# An antibody Fv against a ribosomal L18e/L15P domain

The target was a ribosomal protein L18e/L15P domain-containing protein from Spermatophyta.

Target sequence: MSLTKRYVLKLFFSLKYITANVVDRNNGRIVSSASSVEAALKHGFECNRTCNAKAAAVVGEVLAMRIKVEGVPQIHCNVKKELDKGLKNHTKIWALITALRNGGIKIVDDSVL

Starting heavy (HC) and light (LC) chains, each numbered sequentially: VH: EVQLVESGGGLVQPGGSLRLSCAASGFDFDDDNFHWVRQAPGKGLEWVASIDLDLEQTYYADSVKGRFTISADTSKNTAYLQMNSLRAEDTAVYYCARKDNDFPTYSYAYWGQGTLVTVSS VL: DIQMTQSPSSLSASVGDRVTITCRASQSNIIRLAWYQQKPGKAPKLLIYSFSILESGVPSRFSGSRSGTDFTLTISSLQPEDFATYYCQQVNSLSPITFGQGTKVEIK

Co-folded model of the target and the binder:
């Protein structure tokens, strides 16, 4: 019952940052997270570009490594719901998801019919 | 302007029930989460319950599991805490709290004023 | 579960003093940590999230830092309005969410 969509990707976009969290629905725990403004990542960005598509790709790459360390077998994302929040985020969303998949992360898009 | 307003506190006998409300305004309710945090007199903060409307999940502290139920009514922008089988140790100010929509974590950017629940004979 | 041990439990300081409050986590896998200020009879107020990021409108005399499992809130020059109780909060889980026990800062 509780395991059909256990690990869910939640995305946060602002004018200043990009953050992606993997949440375990069973207990609400954030099992992996990456943000473009965390200290470990800020040095890799040019001129404080922490909210563009390049930043989204870096967040996705880092998150992929952290997901593997945690041993999460797959994650779920409602990509259409994320895209419907605004057109300004479309390139960032796809850059982040592509980086996760390129990092070997199994992503199930809950919005695919 | 974001606001959270709690109501429903009062005096109740052990074994009794109360329903707390948290009326919310100034943000999109549908993809929100709401949290109840309590503070016993002279004591620290204790998380009680959370509802995440996006995940469609509820979470409870072990001290209240089976006795308290968190819920929400999106048509009224209101979250609730149904408290049953109340005990003296449930005496506290109960706060409703919410994260900022832009925050990547469950840090509580918005708090209500609190409502006092007193459980005594 | 992650236990947050906050120290000191209380302190007294003069206006202008540098004040340091520490939270120690029982485990190293903290994803996020926040700091809250609470004045008597009021709800807590978020000061710092994600270890060191100031919430909007929070004075720059407040800062947060991390060293391993030790997390520090610093007030560089204490002001009269800063007397309050301060709490840390770890954010590894919605269940259980754990707070430090609080540090009461008294001005004198």
């Amino acid at each position: 019952m509780s395991l059909t969509k256990r690990y869910v990707l939640k995305l946060f976009f602002s004018l200043k940052y990009i953050t992606a969290n993997v949440v375990d629905r069973n207990n609400g725990r954030i099992v992996s997270s990456a943000s473009s403004v965390e200290a470990a990542l800020k040095h890799g960005f040019e001129c404080n570009r922490t909210c563009n598509a390049k930043a989204a790709a870096v967040v996705g790459e880092v998150l992929a490594m952290r997901i593997k360390v945690e041993g999460v077998p797959q994650i779920h994302c409602n990509v259409k719901k994320e895209l419907d929040k605004g057109l300004k985020n479309h390139t960032k969303i796809w850059a982040l998801i592509t980086a996760l998949r390129n990092g070997g992360i199994k992503i199930v898009d809950d919005s695919v019919l | 302007e974001v606001q959270l307003v709690e109501s429903g506190g009062g005096l109740v006998q052990p074994g009794g029930s109360l329903r707390l409300s948290c009326a919310a305004s100034g943000f999109d309710f549908d993809d929100d989460n709401f949290h109840w945090v309590r503070q016993a007199p002279g004591k620290g903060l204790e998380w009680v319950a959370s509802i995440d409307l996006d995940l469609e999940q509820t979470y409870y502290a072990d001290s209240v599991k089976g006795r308290f139920t968190i819920s929400a009514d999106t048509s009224k922008n209101t979250a609730y805490l149904q408290m049953n089988s109340l005990r003296a140790e449930d005496t506290a100010v109960y706060y409703c709290a919410r994260k900022d929509n832009d925050f990547p974590t469950y840090s509580y950017a918005y708090w209500g004023q609190g409502t006092l629940v007193t459980v005594s004979s | 579960d992650i236990q947050m041990t906050q120290s000191p439990s209380s302190l007294s300081a003069s206006v202008g003093d540098r004040v340091t409050i520490t939270c120690r986590a029982s485990q190293s896998n903290i994803i996020r940590l926040a700091w809250y200020q609470q004045k008597p009879g009021k709800a807590p107020k978020l000061l710092i999230y994600s270890f060191s990021i100031l919430e909007s409108g929070v004075p720059s005399r407040f800062s947060g830092s991390r060293s391993g499992t030790d997390f520090t809130l610093t007030i560089s020059s204490l002001q009269p309005e800063d007397f309050a109780t301060y709490y840390c909060q770890q954010v590894n889980s919605l269940s259980p969410i754990t707070f430090g026990q609080g540090t009461k800062v008294e001005i004198k």

Every structure here was modeled, and every binding outcome is a prediction from those models, not a measurement.

## The target's Arg25 loop and neighboring strands

We begin with HC glutamine 57 to glutamate and LC arginine 32 to asparagine. With these mutations, the binder was predicted to grip about the same. HC Glu57 turned a packing contact with target Arg25 into a salt bridge, but LC Asn32 gave up the hydrogen bond to target Ser33. The binder also shifted, losing hydrogen bonds to target Arg25, so gains and losses may have canceled.

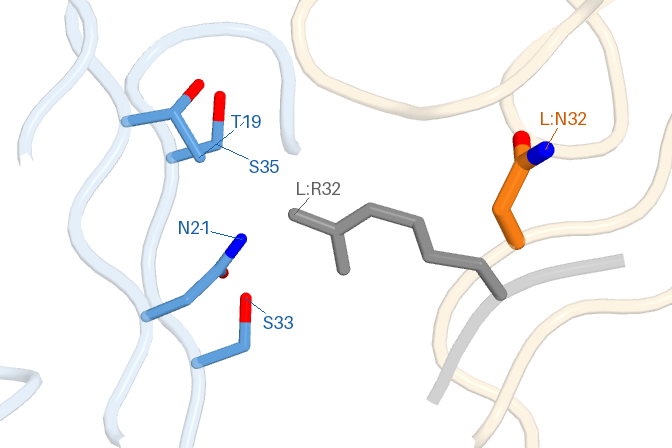
LC arginine 32 to asparagine near target Ser33 and Ser35, with the old side chain gray, the new one orange and target residues blue. The close-ups each come from a single predicted structure, whose polar contacts are dashed; a bond that most other predictions lack is treated as absent in the text.

Round two brought HC lysine 99 to arginine and LC arginine 32 to histidine. The predicted grip tightened. Where the lysine had grazed target Phe12, HC Arg99 rested against it, and as the binder resettled, HC Tyr106 joined in. Arginine's flat, charged tip suits aromatic rings, which may have outweighed losing the bond to target Ser33 again. This became the parent sequence.

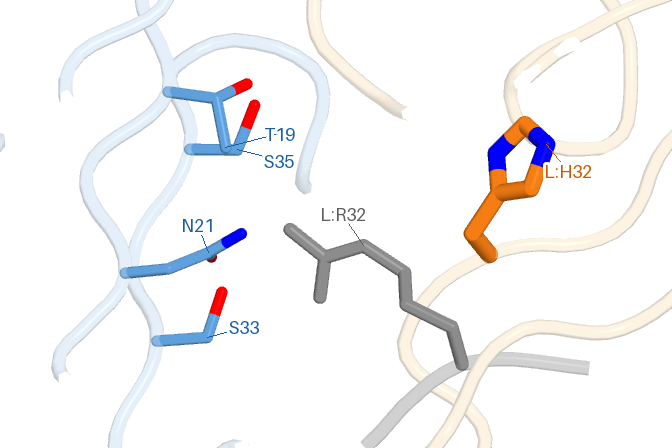
LC arginine 32 to histidine, with target Thr19, Asn21, Ser33 and Ser35.

Round three combined HC leucine 55 to arginine, HC proline 104 to leucine and LC isoleucine 31 to phenylalanine. The computed outcome was strongly negative for binding, with no reliable placement on the target. HC Leu55 had nestled against target Val8, Lys10, Val23 and Arg25, a greasy, positively charged patch where arginine seems ill suited. But HC Pro104 may have shaped its loop, and LC Ile31 had leaned on target Ile30, so the cause stayed open.

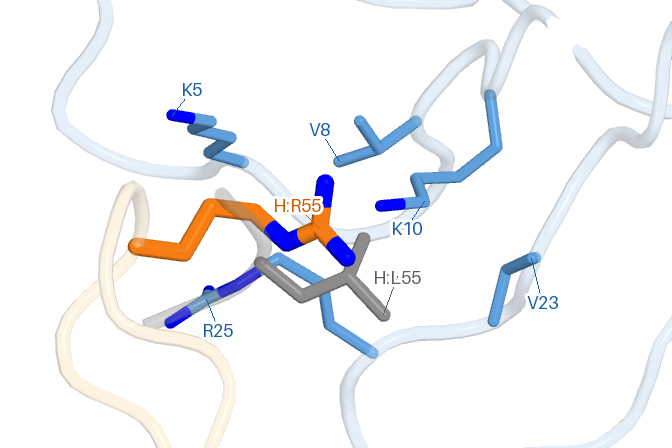
HC leucine 55 to arginine, laid onto the earlier pose, with target Val8, Lys10, Val23 and Arg25.

Next came HC proline 104 to methionine and LC serine 93 to threonine. This variant was predicted to bind far less strongly than the parent sequence, and again could not be placed reliably. LC Ser93 had hydrogen-bonded to the backbone of target Gly28, where threonine's extra methyl might intrude. HC Pro104 had only brushed the target, so its contribution may have been rigidity.

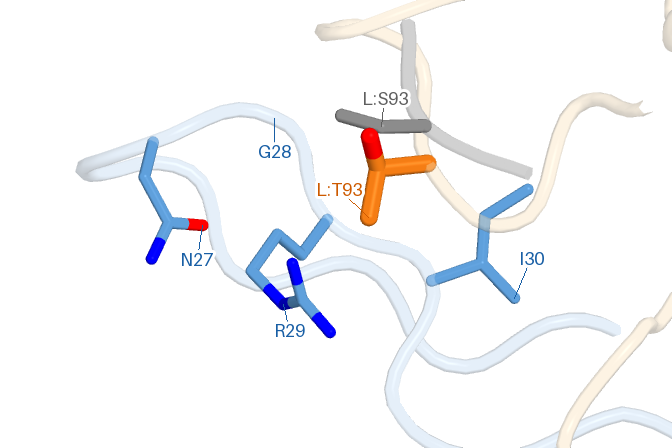
LC serine 93 to threonine beside the target loop from Asn27 to Ile30.

## The target's Lys81 helix and Ile30 loop

Round five introduced HC aspartate 32 to glutamate, HC leucine 53 to glutamate and LC glutamate 55 to glutamine. The predicted effect was favorable for binding. HC Leu53 had made no lasting contact, whereas HC Glu53 lay against target Lys81 with a salt bridge and a backbone hydrogen bond. Nearby, HC Glu56 paired with target Lys5. The other mutated positions stayed off the target, making HC Glu53 the likeliest contributor, though it was not tested alone. All three mutations were carried forward.

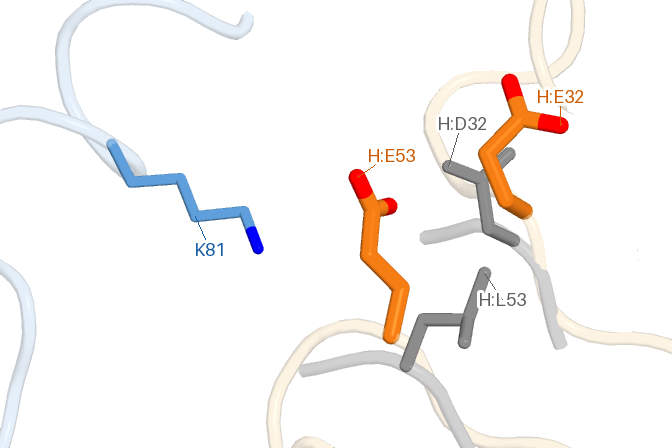
HC leucine 53 to glutamate and HC aspartate 32 to glutamate, with target Lys81.

In round six, with HC aspartate 30 to glutamate, HC tyrosine 106 to glutamate and LC serine 93 to valine, the binder was expected to grip far worse. HC Tyr106 had covered target Lys10, Phe12 and Ile30 and hydrogen-bonded to Asn21. Glutamate, lacking that ring, met target Arg29 and the Ile30 backbone instead. LC Val93 had no hydroxyl for target Gly28, while HC Glu30 still just skimmed target Lys85. The binder moved, and the salt bridge from HC Glu53 broke.

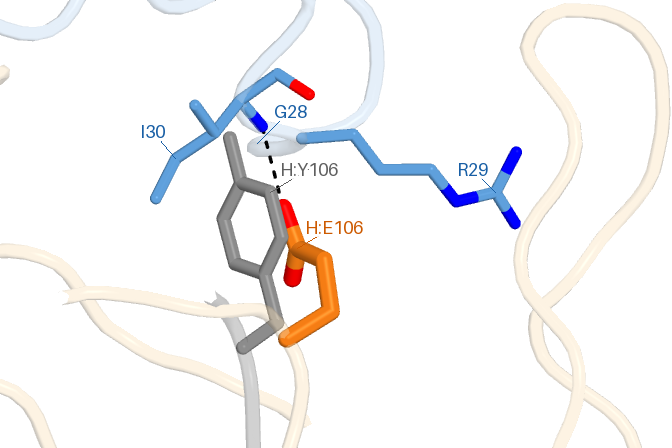
HC tyrosine 106 to glutamate, with the old binder laid onto the new pose beside target Gly28, Arg29 and Ile30.

Round seven took HC glutamate 53 to leucine, HC glutamine 57 to lysine and HC asparagine 101 to aspartate. The modeled grip loosened. Restoring leucine erased that position's hold on target Lys81. HC Lys57 stayed against target Arg25, but lost the hydrogen bond to its backbone and brought a like charge. HC Asp101 lost only a faint touch on target Phe13. Poorer charge matching is a plausible explanation.

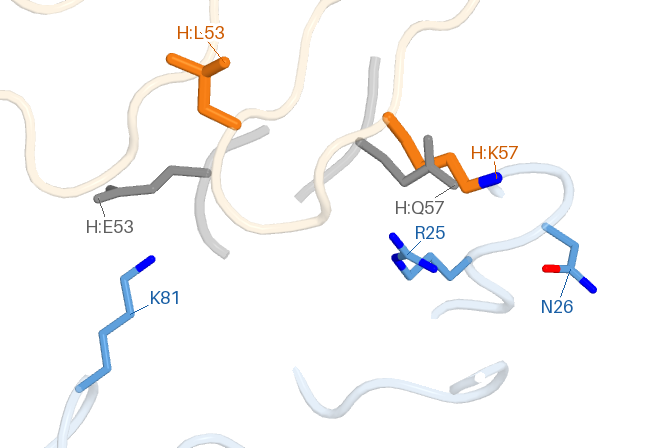
HC glutamine 57 to lysine and HC glutamate 53 to leucine, with target Arg25, Asn26 and Lys81.

Round eight paired HC tyrosine 106 to aspartate with LC serine 93 to valine. The computed outcome was sharply negative for binding. The aspartate reached only the backbone of target Ile30, the valine again lost the bond to target Gly28, and the binder slid. So round six's mutation at HC 30 was not needed for a large drop, although the tyrosine's and serine's roles remained entangled.

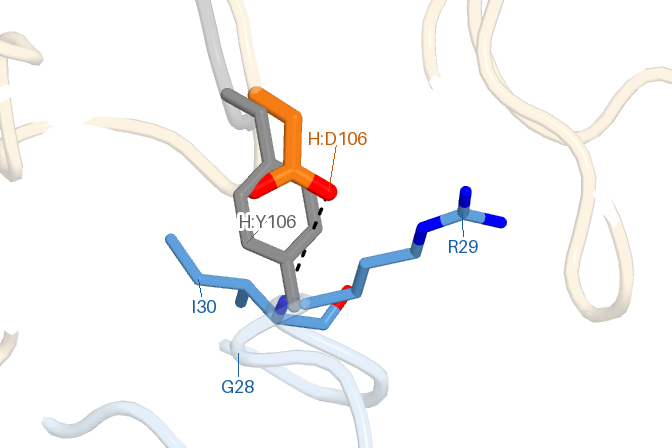
HC tyrosine 106 to aspartate, with the old binder laid onto the new pose beside target Gly28, Arg29 and Ile30.

Round nine tried HC aspartate 54 to glutamine, HC threonine 105 to asparagine and LC leucine 94 to isoleucine. The variant was predicted to bind about as strongly as the parent sequence, which was kept. HC Gln54 surrendered salt bridges to target Lys10 and Lys85, but replaced a like-charge encounter with target Glu82 by a hydrogen bond, perhaps an even trade. HC Asn105 touched only lightly, and LC Ile94 preserved the backbone bond to target Gly28.

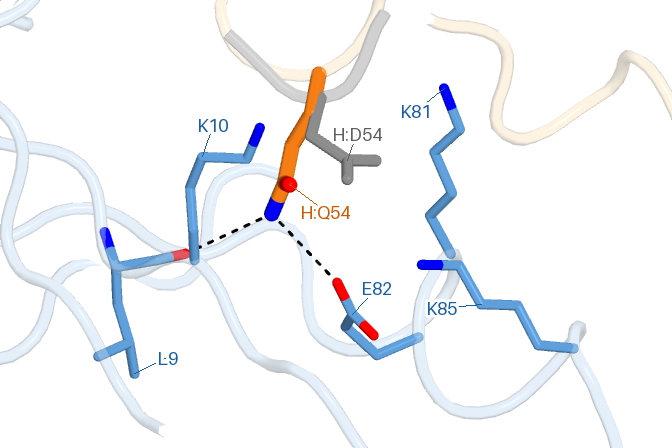
HC aspartate 54 to glutamine among target Lys10, Lys81, Glu82 and Lys85.

## The light-chain edge and the heavy-chain loops

Round ten changed LC phenylalanine 51 to tyrosine and LC isoleucine 97 to tryptophan. The predicted effect was strongly unfavorable for binding. Neither original residue had held the target, and afterward LC Tyr51 merely grazed target Val37, Glu38 and Ala39. Yet the binder moved, and HC Glu53 lost its bridge to target Lys81. Added bulk might have disturbed the Fv itself, but the mutated residues' contacts did not explain the result.

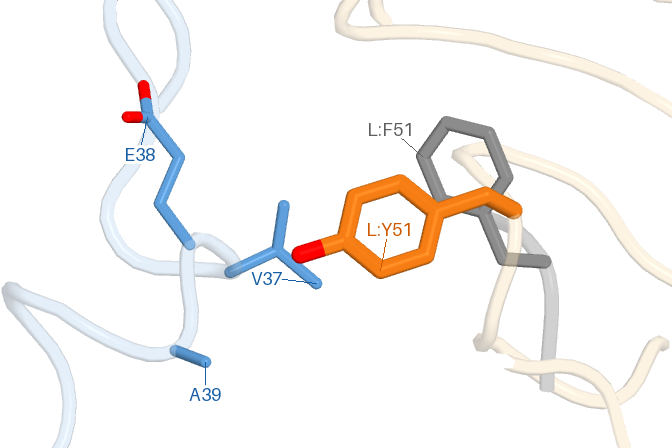
LC phenylalanine 51 to tyrosine near target Val37, Glu38 and Ala39.

In round eleven, with HC aspartate 30 to glutamate, HC tyrosine 59 to glutamine and HC tyrosine 106 to phenylalanine, the predicted grip was far worse, and no dependable complex emerged. HC Tyr59 had lain across target Asn27 and Gly28 and bonded to the Arg25 backbone. HC Phe106 kept a ring but lacked the hydroxyl for target Asn21. Either loss could have mattered.

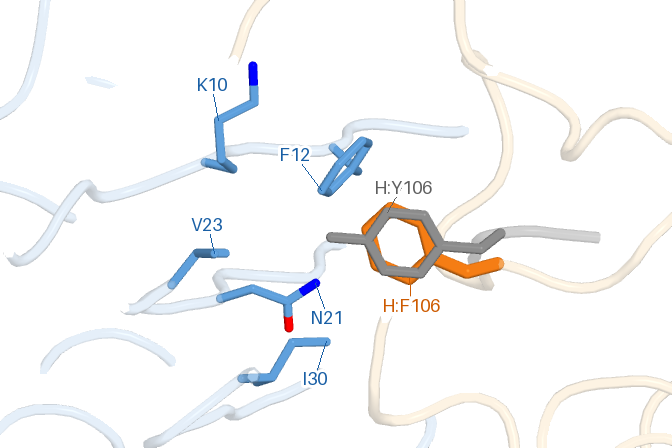
HC tyrosine 106 to phenylalanine among target Lys10, Phe12, Asn21 and Ile30.

Round twelve made HC phenylalanine 103 to tyrosine and LC asparagine 92 to leucine. The computed grip loosened. HC Tyr103 lost slight contacts with target Phe12 and Ser14, while LC Leu92 kept the backbone bond to target Ile30. These small local changes explained little, though the distant bridge from HC Glu53 to target Lys81 also disappeared.

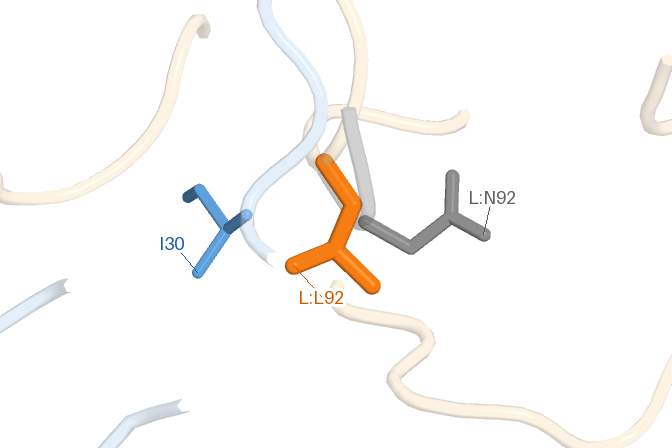
LC asparagine 92 to leucine beside target Ile30.

Round thirteen joined HC glutamate 53 to tryptophan with HC proline 104 to asparagine. The modeled outcome was heavily negative for binding. HC Trp53 still lay against target Lys81, but could not form a salt bridge. In the parent sequence, HC Pro104 had sat against target Tyr17 and bonded through its backbone to Thr19; asparagine only brushed target Phe12. HC Arg99 also left that ring, suggesting a wider disturbance of the loop.

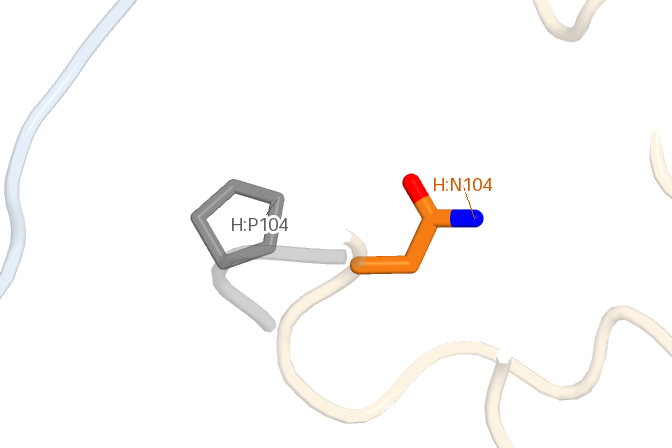
HC proline 104 to asparagine, with the old binder laid onto the new pose and no target residue close enough to draw.

Round fourteen changed HC glutamine 57 to glutamate and HC arginine 99 to alanine. The variant was predicted to bind less strongly than the parent sequence. HC Glu57 traded its hydrogen bond to target Arg25 for a salt bridge, while HC Ala99 fell short of target Phe12. Since the glutamate had also appeared in the neutral first round, suspicion fell on the alanine, though the backgrounds differed.

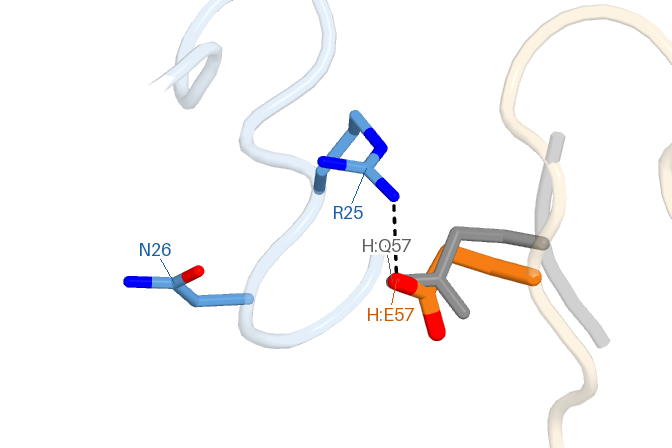
HC glutamine 57 to glutamate beside target Arg25 and Asn26.

## What this target wants

The best design came from round five, carrying HC Glu32, Glu53 and Arg99 with LC His32 and Gln55. It was predicted to bind far better than the start, with moderate confidence in its interface.

Final sequences: VH: EVQLVESGGGLVQPGGSLRLSCAASGFDFDDENFHWVRQAPGKGLEWVASIDEDLEQTYYADSVKGRFTISADTSKNTAYLQMNSLRAEDTAVYYCARRDNDFPTYSYAYWGQGTLVTVSS VL: DIQMTQSPSSLSASVGDRVTITCRASQSNIIHLAWYQQKPGKAPKLLIYSFSILQSGVPSRFSGSRSGTDFTLTISSLQPEDFATYYCQQVNSLSPITFGQGTKVEIK

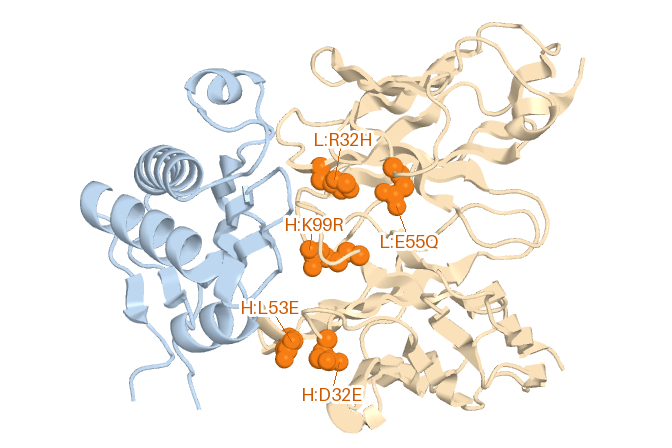
The whole final complex, with the target pale blue, the binder pale orange and side chains that differ from the start as orange spheres.

The predictions favored acids facing the target's lysines: HC Glu53 at Lys81, HC Asp52 at Lys10 and HC Glu56 at Lys5. HC 54, close to target Glu82, appeared to accept either aspartate or glutamine.

They also favored broad side chains, HC Arg99 and Tyr106, over target Phe12, a rigid HC Pro104 at target Tyr17, and a hydrophobic HC Leu55 against target Val8 and Val23. Along the target loop from Arg25 to Ile30, they favored hydrogen-bonding side chains at HC Gln57, HC Tyr59 and LC Ser93, supported by backbone bonds from LC 92 and 94.

The predictions argued against positive charge near target Arg25, added bulk at LC 51 and 97, and replacing HC Glu53, HC Pro104, HC Tyr106 or LC Ser93. Because mutations always came in groups, each of these preferences remains an inference.